Single substitutions in an antibody Fv modelled against an RWD domain-containing protein

The surface covered by the binder was largely helical, bordered by short stretches of strand and loop, and it mixed aromatic and aliphatic side chains with polar ones. Every structure and every effect on binding described here was computed, not measured.

Target sequence (possibly one domain of the protein): MPWSVSQRKRLDVVEKGILESYFGDKITWNDPQGKTTVELKISTNSDNHYTLRIYLPSDYPNSCPELTVASPKELKRKDGTPMNGFASDADHTYGTKDGLIKICHFHQGKWTNEYTLYQVFMKGLLWLEAYESHRQTGKPISTYLREI

Starting Fv: VH: QVQLVQSGAEVKKPGSSVKVSCKASGGIFRLDKFGWVRQAPGQGLEWVGSVFPLVQKPNYARKFQGRVTITADKSSNIAYMELTSLRFEDTAVYYCARANPVDIDSDEKNSPGAFAVWGQGTTVTVSS VL: QSALTQPPSASGSPGQSVTISCTGTYNDVEDYNYISWYQQHAGKVPKLMIFEVSIRHSGVPDRFSGSKSGNTASLTVSGLQAEDEADYYCSSYNMFKIIFVFGGGTKLTVL

A model of the two together, with the target as the first chain:
């Protein structure tokens, strides 16, 4: 579905402006036809590199977008088991999209059109830091997110 | 837990500059937003500006644009506010404060619009 | 541009309820969903009480409540206690412009 006039203004003026201001050339927009994804290439404190991908719903900003870890395509728990296998509240994941882990970045009932893609990416970055803490300690990812 | 510890009090002459530091511990420094809020004697709270250390992108209140520089050093976990061309009316307590960029869980009491953690304040006195 | 107007003072007797208002302008304030309230006792640092209009920060008693109607946010303190005597500030955050604004503050006196 093509974006409406108000959706285009929101995306082209507001969202793009904020994301470019904060992330510069680390942001890539993929959309000629209204199935828009937005990617952020970023590193954690441990200097590990990831790509986060946001999938925009057709009624954005009214519905919460989906957030995935697009690279690496597989993330493993400390015990070596793949995280892509199951959704887990302890891991703050909602299963997969296109085989990629979906991060629980925002409780669906709390989303409003006042939230921005910047906040979605920032929740993803916080999740990645918690994931790396889990890799070191073996404690669930949820342990680290409440303190952040 | 996150804690913010600020540098000590400063006495400055008009026309000079001051640089206040804010050392953060706990949390993940590069992913937090740090704000600077001042309070002149007997007056209310006034937002000066903020910085997001991950991208080193400050935002300033219009009143301070051109006189303030807010920075963050990820290697030391210290945020800085430098105010130049000091005037008598810049005499105030300067607070650093932490706002999360996003709320992962609303029950964890984090919001991008709220300063949940405050430093102890740094008194800056501008006198001749 | 944006301004938040609070009454300069409010008072009540112990056990009563007091409501402090915070009214925005139509400039640069698009929505009050990122409204917070801070308490500051004399000589102390500010303390976050309420965020996102009505959510109590951890450890804040349930006698503190927040609400919004139109362009006015309200902080209500019920069951007023002597320790509630302090200055109270509202604030707003515009997520699109990355701007914070504080109200002028309200001195709450417990009679």
């Amino acid at each position: 579905m093509p974006w409406s006039v108000s959706q285009r203004k929101r995306l082209d003026v507001v969202e793009k402006g904020i994301l470019e201001s904060y992330f510069g050339d680390k942001i890539t927009w993929n959309d000629p036809q209204g199935k828009t994804t937005v990617e952020l290439k970023i590193s954690t404190n441990s200097d590990n590199h990831y790509t986060l991908r946001i999938y925009l719903p057709s009624d954005y900003p009214n519905s919460c977008p989906e957030l995935t870890v697009a690279s690496p395509k597989e993330l493993k728990r400390k015990d070596g088991t793949p995280m892509n296998g199951f959704a887990s509240d302890a891991d703050h994941t909602y299963g997969t999209k296109d085989g990629l882990i979906k991060i629980c970045h925002f409780h669906q009932g709390k989303w409003t059109n006042e939230y921005t893609l910047y906040q979605v990416f920032m929740k993803g970055l916080l999740w990645l830091e918690a994931y790396e803490s889990h890799r070191q300690t073996g404690k669930p990812i949820s342990t680290y997110l409440r303190e952040i | 837990q996150v804690q913010l510890v600020q540098s000590g009090a400063e006495v400055k002459k008009p026309g000079s500059s001051v640089k206040v530091s804010c050392k953060a511990s706990g949390g993940i420094f590069r992913l937090d937003k740090f704000g600077w809020v001042r309070q002149a004697p007997g007056q209310g709270l006034e937002w000066v500006g903020s910085v997001f250390p991950l991208v080193q992108k400050p935002n300033y209140a219009r009143k301070f644009q051109g006189r303030v520089t807010i920075t963050a050093d990820k290697s030391s976990n210290i945020a800085y506010m430098e105010l130049t061309s000091l005037r008598f009316e810049d005499t105030a307590v300067y607070y650093c404060a932490r706002a999360n960029p996003v709320d992962i869980d609303s029950d964890e009491k984090n919001s991008p619009g709220a300063f949940a953690v405050w430093g102890q304040g740094t008194t800056v006195t501008v006198s001749s | 541009q944006s301004a938040l107007t609070q009454p300069p003072s409010a008072s009540g007797s112990p056990g009563q309820s007091v409501t402090i208002s915070c009214t925005g302008t139509y400039n640069d304030v698009e929505d009050y969903n990122y409204i917070s309230w801070y308490q500051q006792h004399a000589g102390k640092v500010p303390k976050l009480m309420i965020f996102e209009v009505s959510i109590r920060h951890s450890g804040v008693p349930d006698r503190f409540s927040g609400s919004k109607s139109g362009n006015t946010a309200s902080l209500t303190v019920s069951g007023l206690q002597a320790e509630d005597e302090a200055d109270y500030y509202c604030s707003s955050y515009n997520m699109f412009k990355i701007i914070f604004v504080f109200g002028g503050g309200t001195k709450l006196t417990v009679l």

Binder residues are marked HC (heavy chain) or LC (light chain), and unmarked residues belong to the target. Numbering is sequential along each chain and follows no antibody scheme. Each mutant was made from, and compared with, the best design to that point, termed the reference.

Mutant 1. HC D103T altered CDR-H3 of the starting design, which had no reliable pose from which to read the aspartate's contacts. The predicted effect on binding was strongly favorable. The threonine hydrogen-bonded to K123 through its backbone, so the benefit may have come from removing a charge or reshaping the loop. This mutant became the reference.

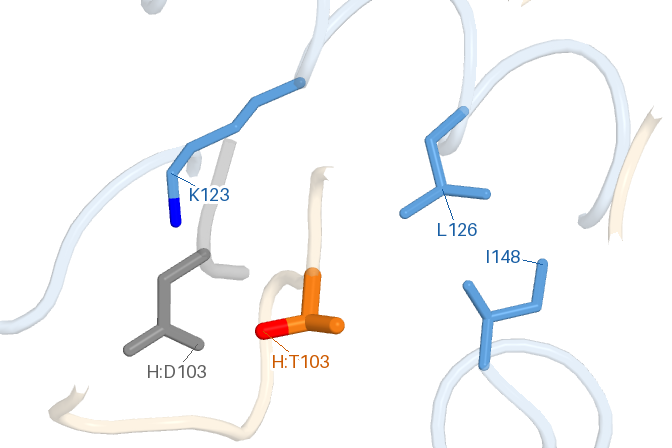
HC D103T beside target K123, L126 and I148, with the old side chain in gray, the new one in orange and target residues in blue. Each close-up shows one of several predicted models, with close polar atoms joined by dashes; the text follows the consensus of the predictions, so the two can differ.

Mutant 2. HC D105E lengthened a CDR-H3 aspartate that only grazed R146. In the prediction, the mutant performed like the reference, which was retained. The glutamate found no stable partner, and HC I104 lost its packing on H92 and K123. The length of this peripheral acid seemed to matter little.

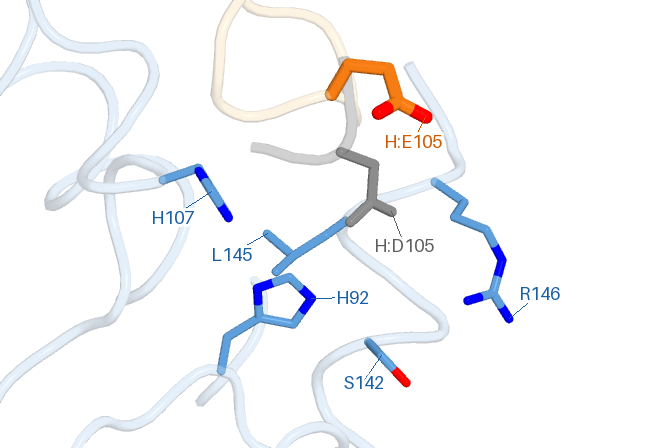
HC D105E near target H92, L145 and R146.

Mutant 3. HC P112I replaced a CDR-H3 proline that rested on Y118. Computed affinity was essentially unchanged, and the substitution was not kept. Isoleucine rested on the same ring, suggesting that either nonpolar side chain could serve.

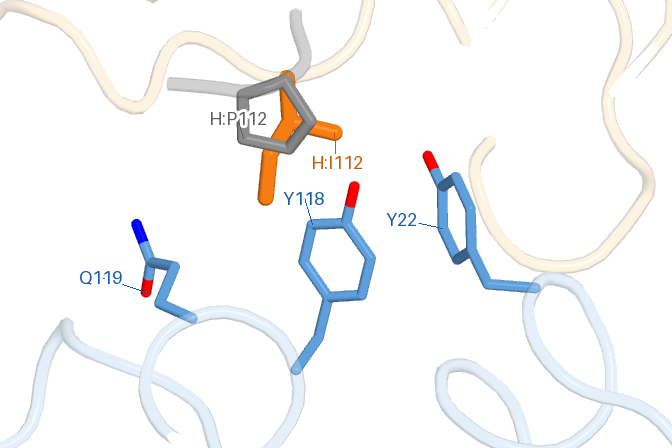
HC P112I with target Y22, Y118 and Q119.

Mutant 4. HC L31I changed a CDR-H1 leucine packed against the helical residues M122 and L125. Introducing it decreased the predicted affinity. Isoleucine lay against L125 and L126, while LC Y32 lost hold of R10. Branching nearer the backbone may have fitted this hydrophobic patch less well.

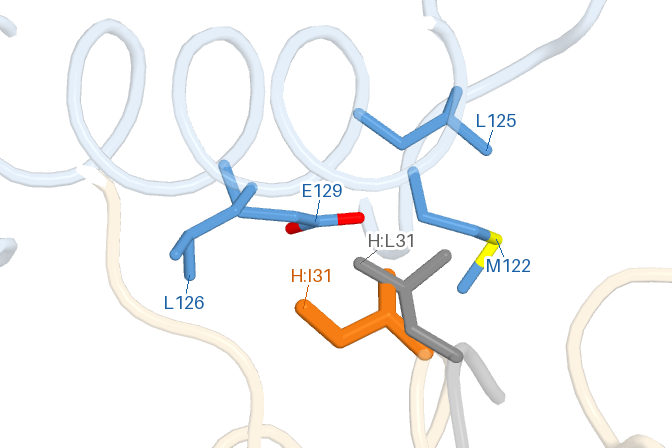
HC L31I with target M122, L125 and L126.

Mutant 5. HC F52I removed a CDR-H2 ring that contacted Y22, F23 and M122. The computed call was unfavorable. Isoleucine reached only Y22, and HC V55 shifted from K26 to Y22. The smaller side chain probably could not span the hydrophobic surface between the helices.

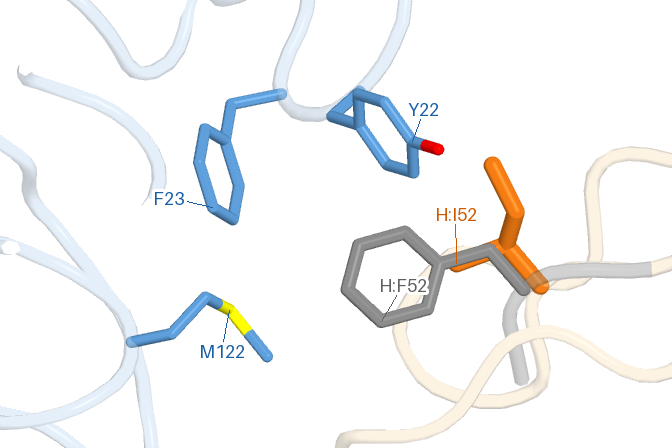
HC F52I with target Y22, F23 and M122.

Mutant 6. HC I104A shortened a CDR-H3 residue that touched H92, K123, L126, W127 and L145. The modelled binder performed on a par with the reference and was not adopted. Alanine retained only L145, but HC D105 formed a backbone hydrogen bond to K123, and HC S106 engaged F106 and H107. These neighboring contacts may have offset the loss.

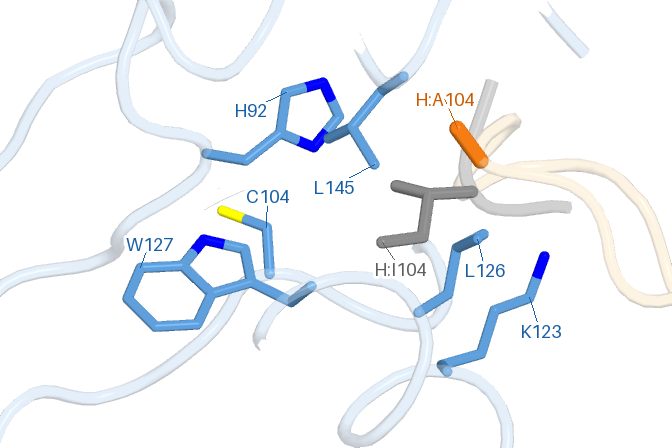
HC I104A with target H92, K123, L126, W127 and L145.

Mutant 7. HC I104Y put an aromatic ring in place of the same isoleucine, set among H92, K123, L126, W127 and L145. This raised the predicted affinity. Tyrosine preserved that packing, hydrogen-bonded to the backbone of C104, and bonded to K123 through its own backbone. HC K33 also switched its hydrogen bond from Y22 to Y118. A ring with a polar tip apparently gained more from this site than aliphatic bulk had. The mutant became the reference.

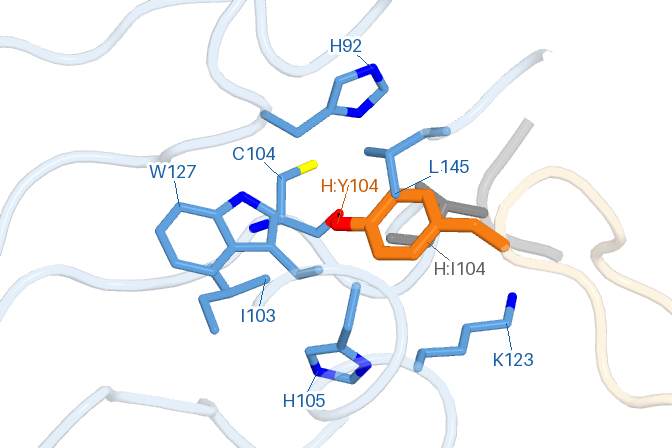
HC I104Y with target H92, C104, K123, W127 and L145.

Mutant 8. HC F52Q placed an amide where phenylalanine met Y22, F23 and M122. Its introduction reduced the expected affinity. Glutamine touched Y22 and hydrogen-bonded to the S21 backbone but, like isoleucine, missed F23 and M122. Both results pointed to a need for a broad nonpolar ring.

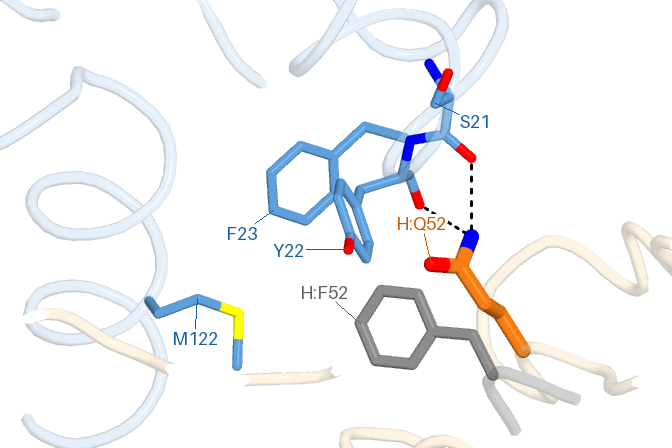
HC F52Q with target S21, Y22, F23 and M122.

Mutant 9. HC K57Y replaced a CDR-H2 lysine hydrogen-bonded to the backbone of S21. The prediction was strongly unfavorable. Tyrosine merely brushed S21, and the hydrogen bonds from HC K33 to Y118, HC Y104 to K123 and HC D107 to Y115 disappeared. A rigid ring may have been unable to mimic the flexible amine, unsettling the wider interface.

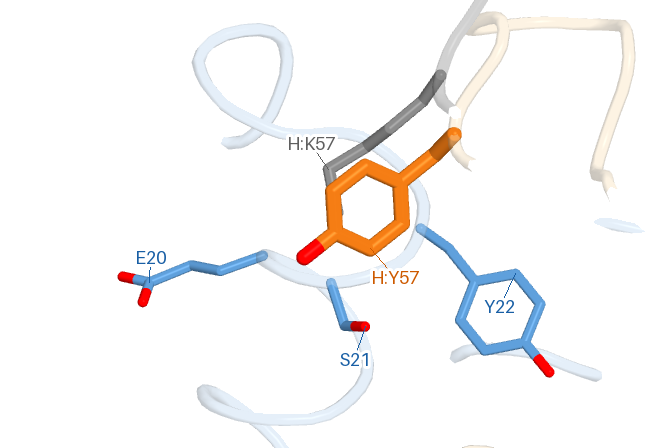
HC K57Y near target E20, S21 and Y22.

Mutant 10. LC I98L moved the branch point of a CDR-L3 residue lying against S21 and Y22. The mutant was predicted to underperform the reference. Leucine kept S21 but lost Y22, suggesting that shape mattered even at equal size.

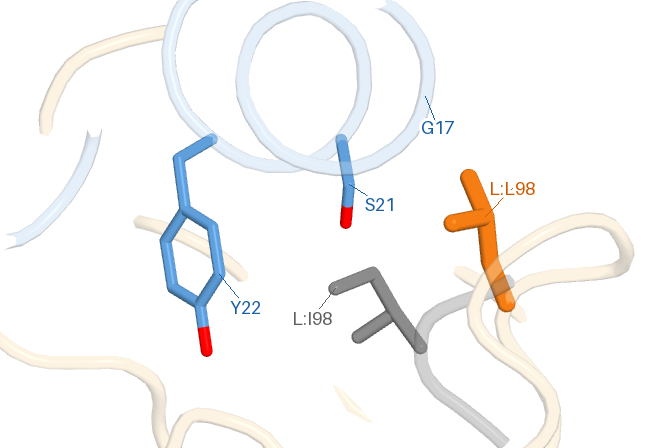
LC I98L with target G17, S21 and Y22.

Mutant 11. HC T103W enlarged a CDR-H3 threonine that made only glancing contact with K123 and L126. This lowered the computed affinity. Tryptophan packed on E147 and I148 at the target's C-terminus, while LC Y32 lost V14 and T116. The added bulk may have displaced the binder elsewhere.

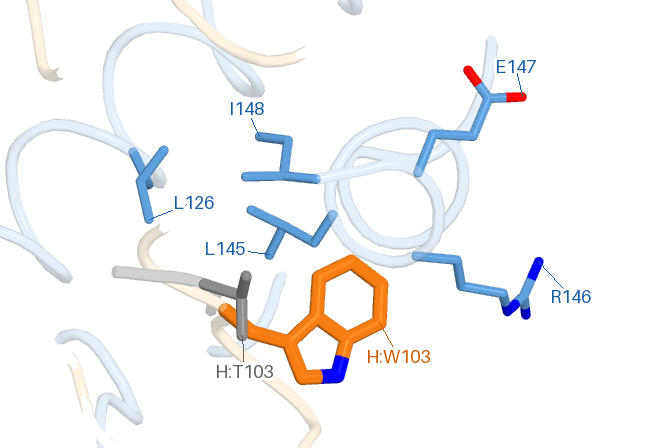
HC T103W with target L126, E147 and I148.

Mutant 12. HC V55A trimmed a CDR-H2 valine that leaned on the loop residue K26. Introducing alanine weakened the modelled binding. It scarcely reached Y22 and no longer met K26, probably being too short to pack along the lysine.

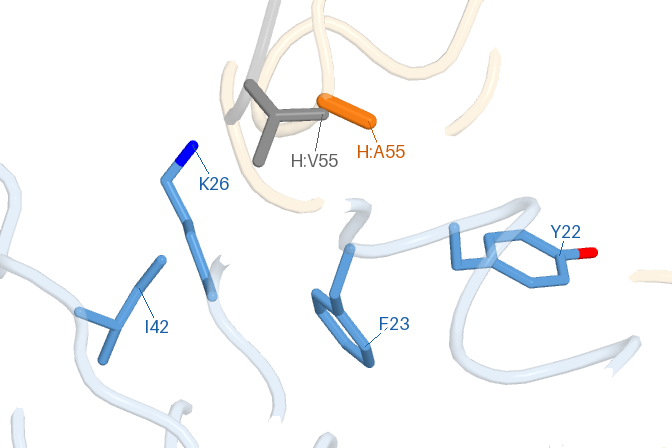
HC V55A with target Y22, F23 and K26.

Mutant 13. HC L54T exchanged a CDR-H2 leucine that bridged F23 and the strand residue I42. The predicted effect was unfavorable. Threonine held only I42, and HC P112 lost Y22. A shorter, more polar side chain presumably covered these nonpolar residues poorly.

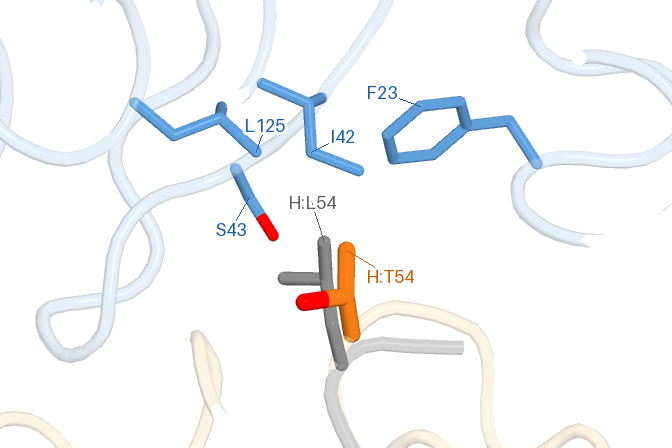
HC L54T with target F23, I42 and L125.

Mutant 14. LC Y93S replaced a CDR-L3 tyrosine hydrogen-bonded to Y22. The mutant fell below the reference in the prediction. Serine made no lasting contact, its hydroxyl likely being out of reach of Y22. New contacts elsewhere, including a salt bridge between HC K74 and D47, did not appear to compensate.

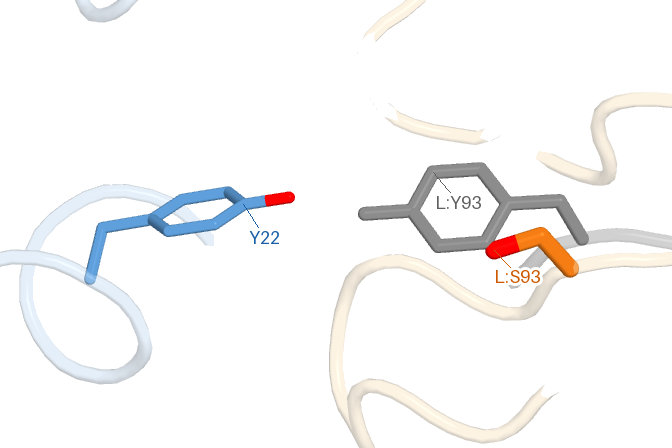
LC Y93S with target Y22.

Mutant 15. HC N110E changed a CDR-H3 asparagine that lightly touched Q119. This raised the expected affinity. Glutamate hydrogen-bonded to Y118 and packed on Y118 and M122. Its longer reach apparently outweighed the loss of the HC R30 salt bridge to E129 and of HC D107 contacts with K110 and Y115. The mutant became the reference.

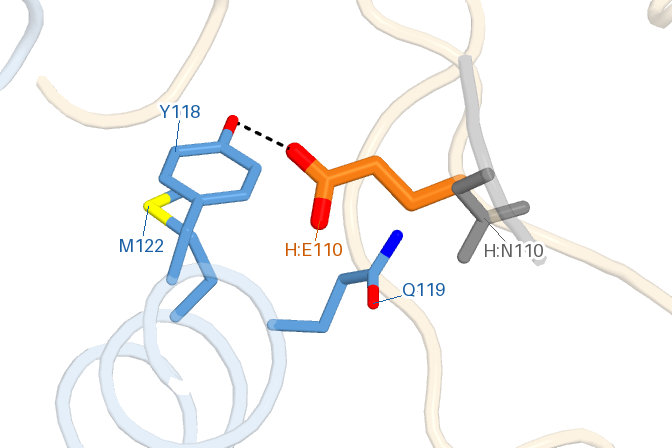
HC N110E with target Y118, Q119 and M122.

Mutant 16. HC P101I replaced a CDR-H3 proline with no persistent target contact. Its introduction sharply decreased the predicted affinity. Isoleucine just grazed I148, and LC Y32 lost V14. The contacts did not explain so large a drop, although the proline may have held the loop in shape.

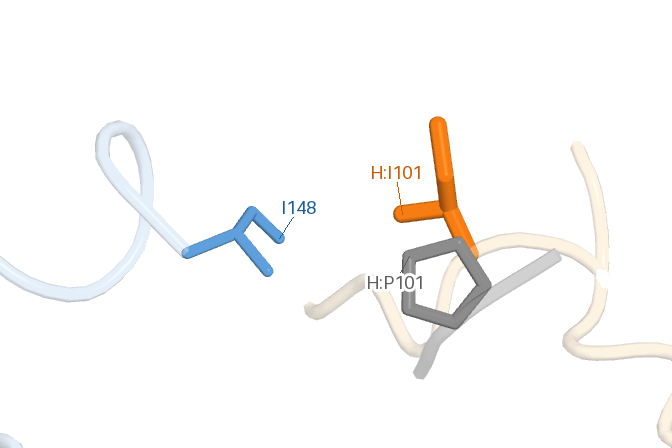
HC P101I near target I148.

Mutant 17. LC Y93S was tested again, now with HC E110 present, at the tyrosine still hydrogen-bonded to Y22. The computed call was unfavorable. Serine again had no stable partner, and although the HC R30 salt bridge to E129 returned, HC F52 lost F23 and M122 and HC V55 lost K26. The repeated result supported a role for the tyrosine's long reach.

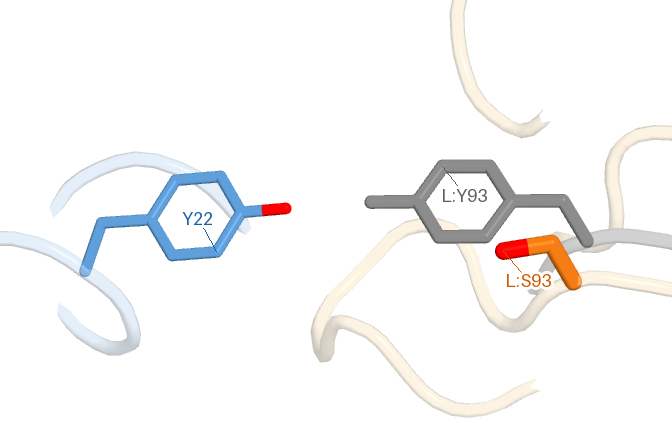
LC Y93S with target Y22, in the background containing HC E110.

The best design overall was mutant 15, carrying HC D103T, HC I104Y and HC N110E. It was predicted to bind far better than the starting Fv, with a confidently modelled interface.

Final Fv: VH: QVQLVQSGAEVKKPGSSVKVSCKASGGIFRLDKFGWVRQAPGQGLEWVGSVFPLVQKPNYARKFQGRVTITADKSSNIAYMELTSLRFEDTAVYYCARANPVTYDSDEKESPGAFAVWGQGTTVTVSS VL: QSALTQPPSASGSPGQSVTISCTGTYNDVEDYNYISWYQQHAGKVPKLMIFEVSIRHSGVPDRFSGSKSGNTASLTVSGLQAEDEADYYCSSYNMFKIIFVFGGGTKLTVL

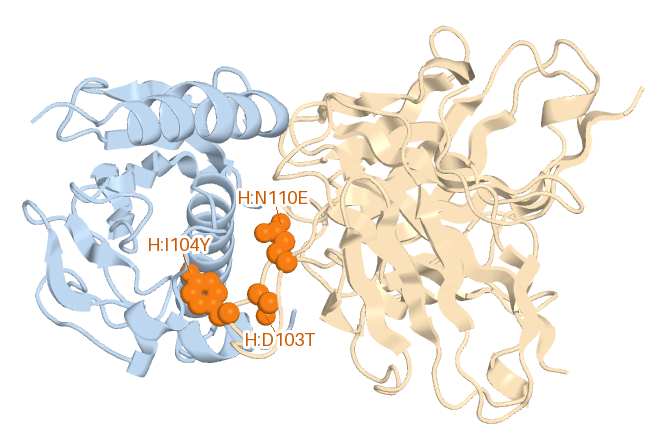
The final complex, with the target in pale blue, the binder in pale orange and side chains differing from the start as orange spheres.

The predictions favored close nonpolar coverage of the target's helices: phenylalanine at HC 52 across Y22, F23 and M122, leucine at HC 31 against L125, and leucine at HC 54 on F23 and I42. Valine at HC 55 and isoleucine at LC 98 completed the packing at K26 and Y22. Among polar groups, they favored side chains long enough to reach a partner: tyrosine at LC 93 for Y22, glutamate at HC 110 for Y118, and lysine at HC 57, near the S21 backbone, although that bond was not among the final contacts. In CDR-H3 they preferred tyrosine at HC 104, among H92, K123, L126 and L145, with a small neutral threonine at HC 103 and proline at HC 101. HC 105 and HC 112 tolerated the alternatives tried. The changes to avoid, by these predictions, were shrinking or rebranching the hydrophobic residues of CDR-H1, CDR-H2 and CDR-L3, shortening LC Y93, placing aspartate or tryptophan at HC 103, and above all putting tyrosine at HC 57 or isoleucine at HC 101.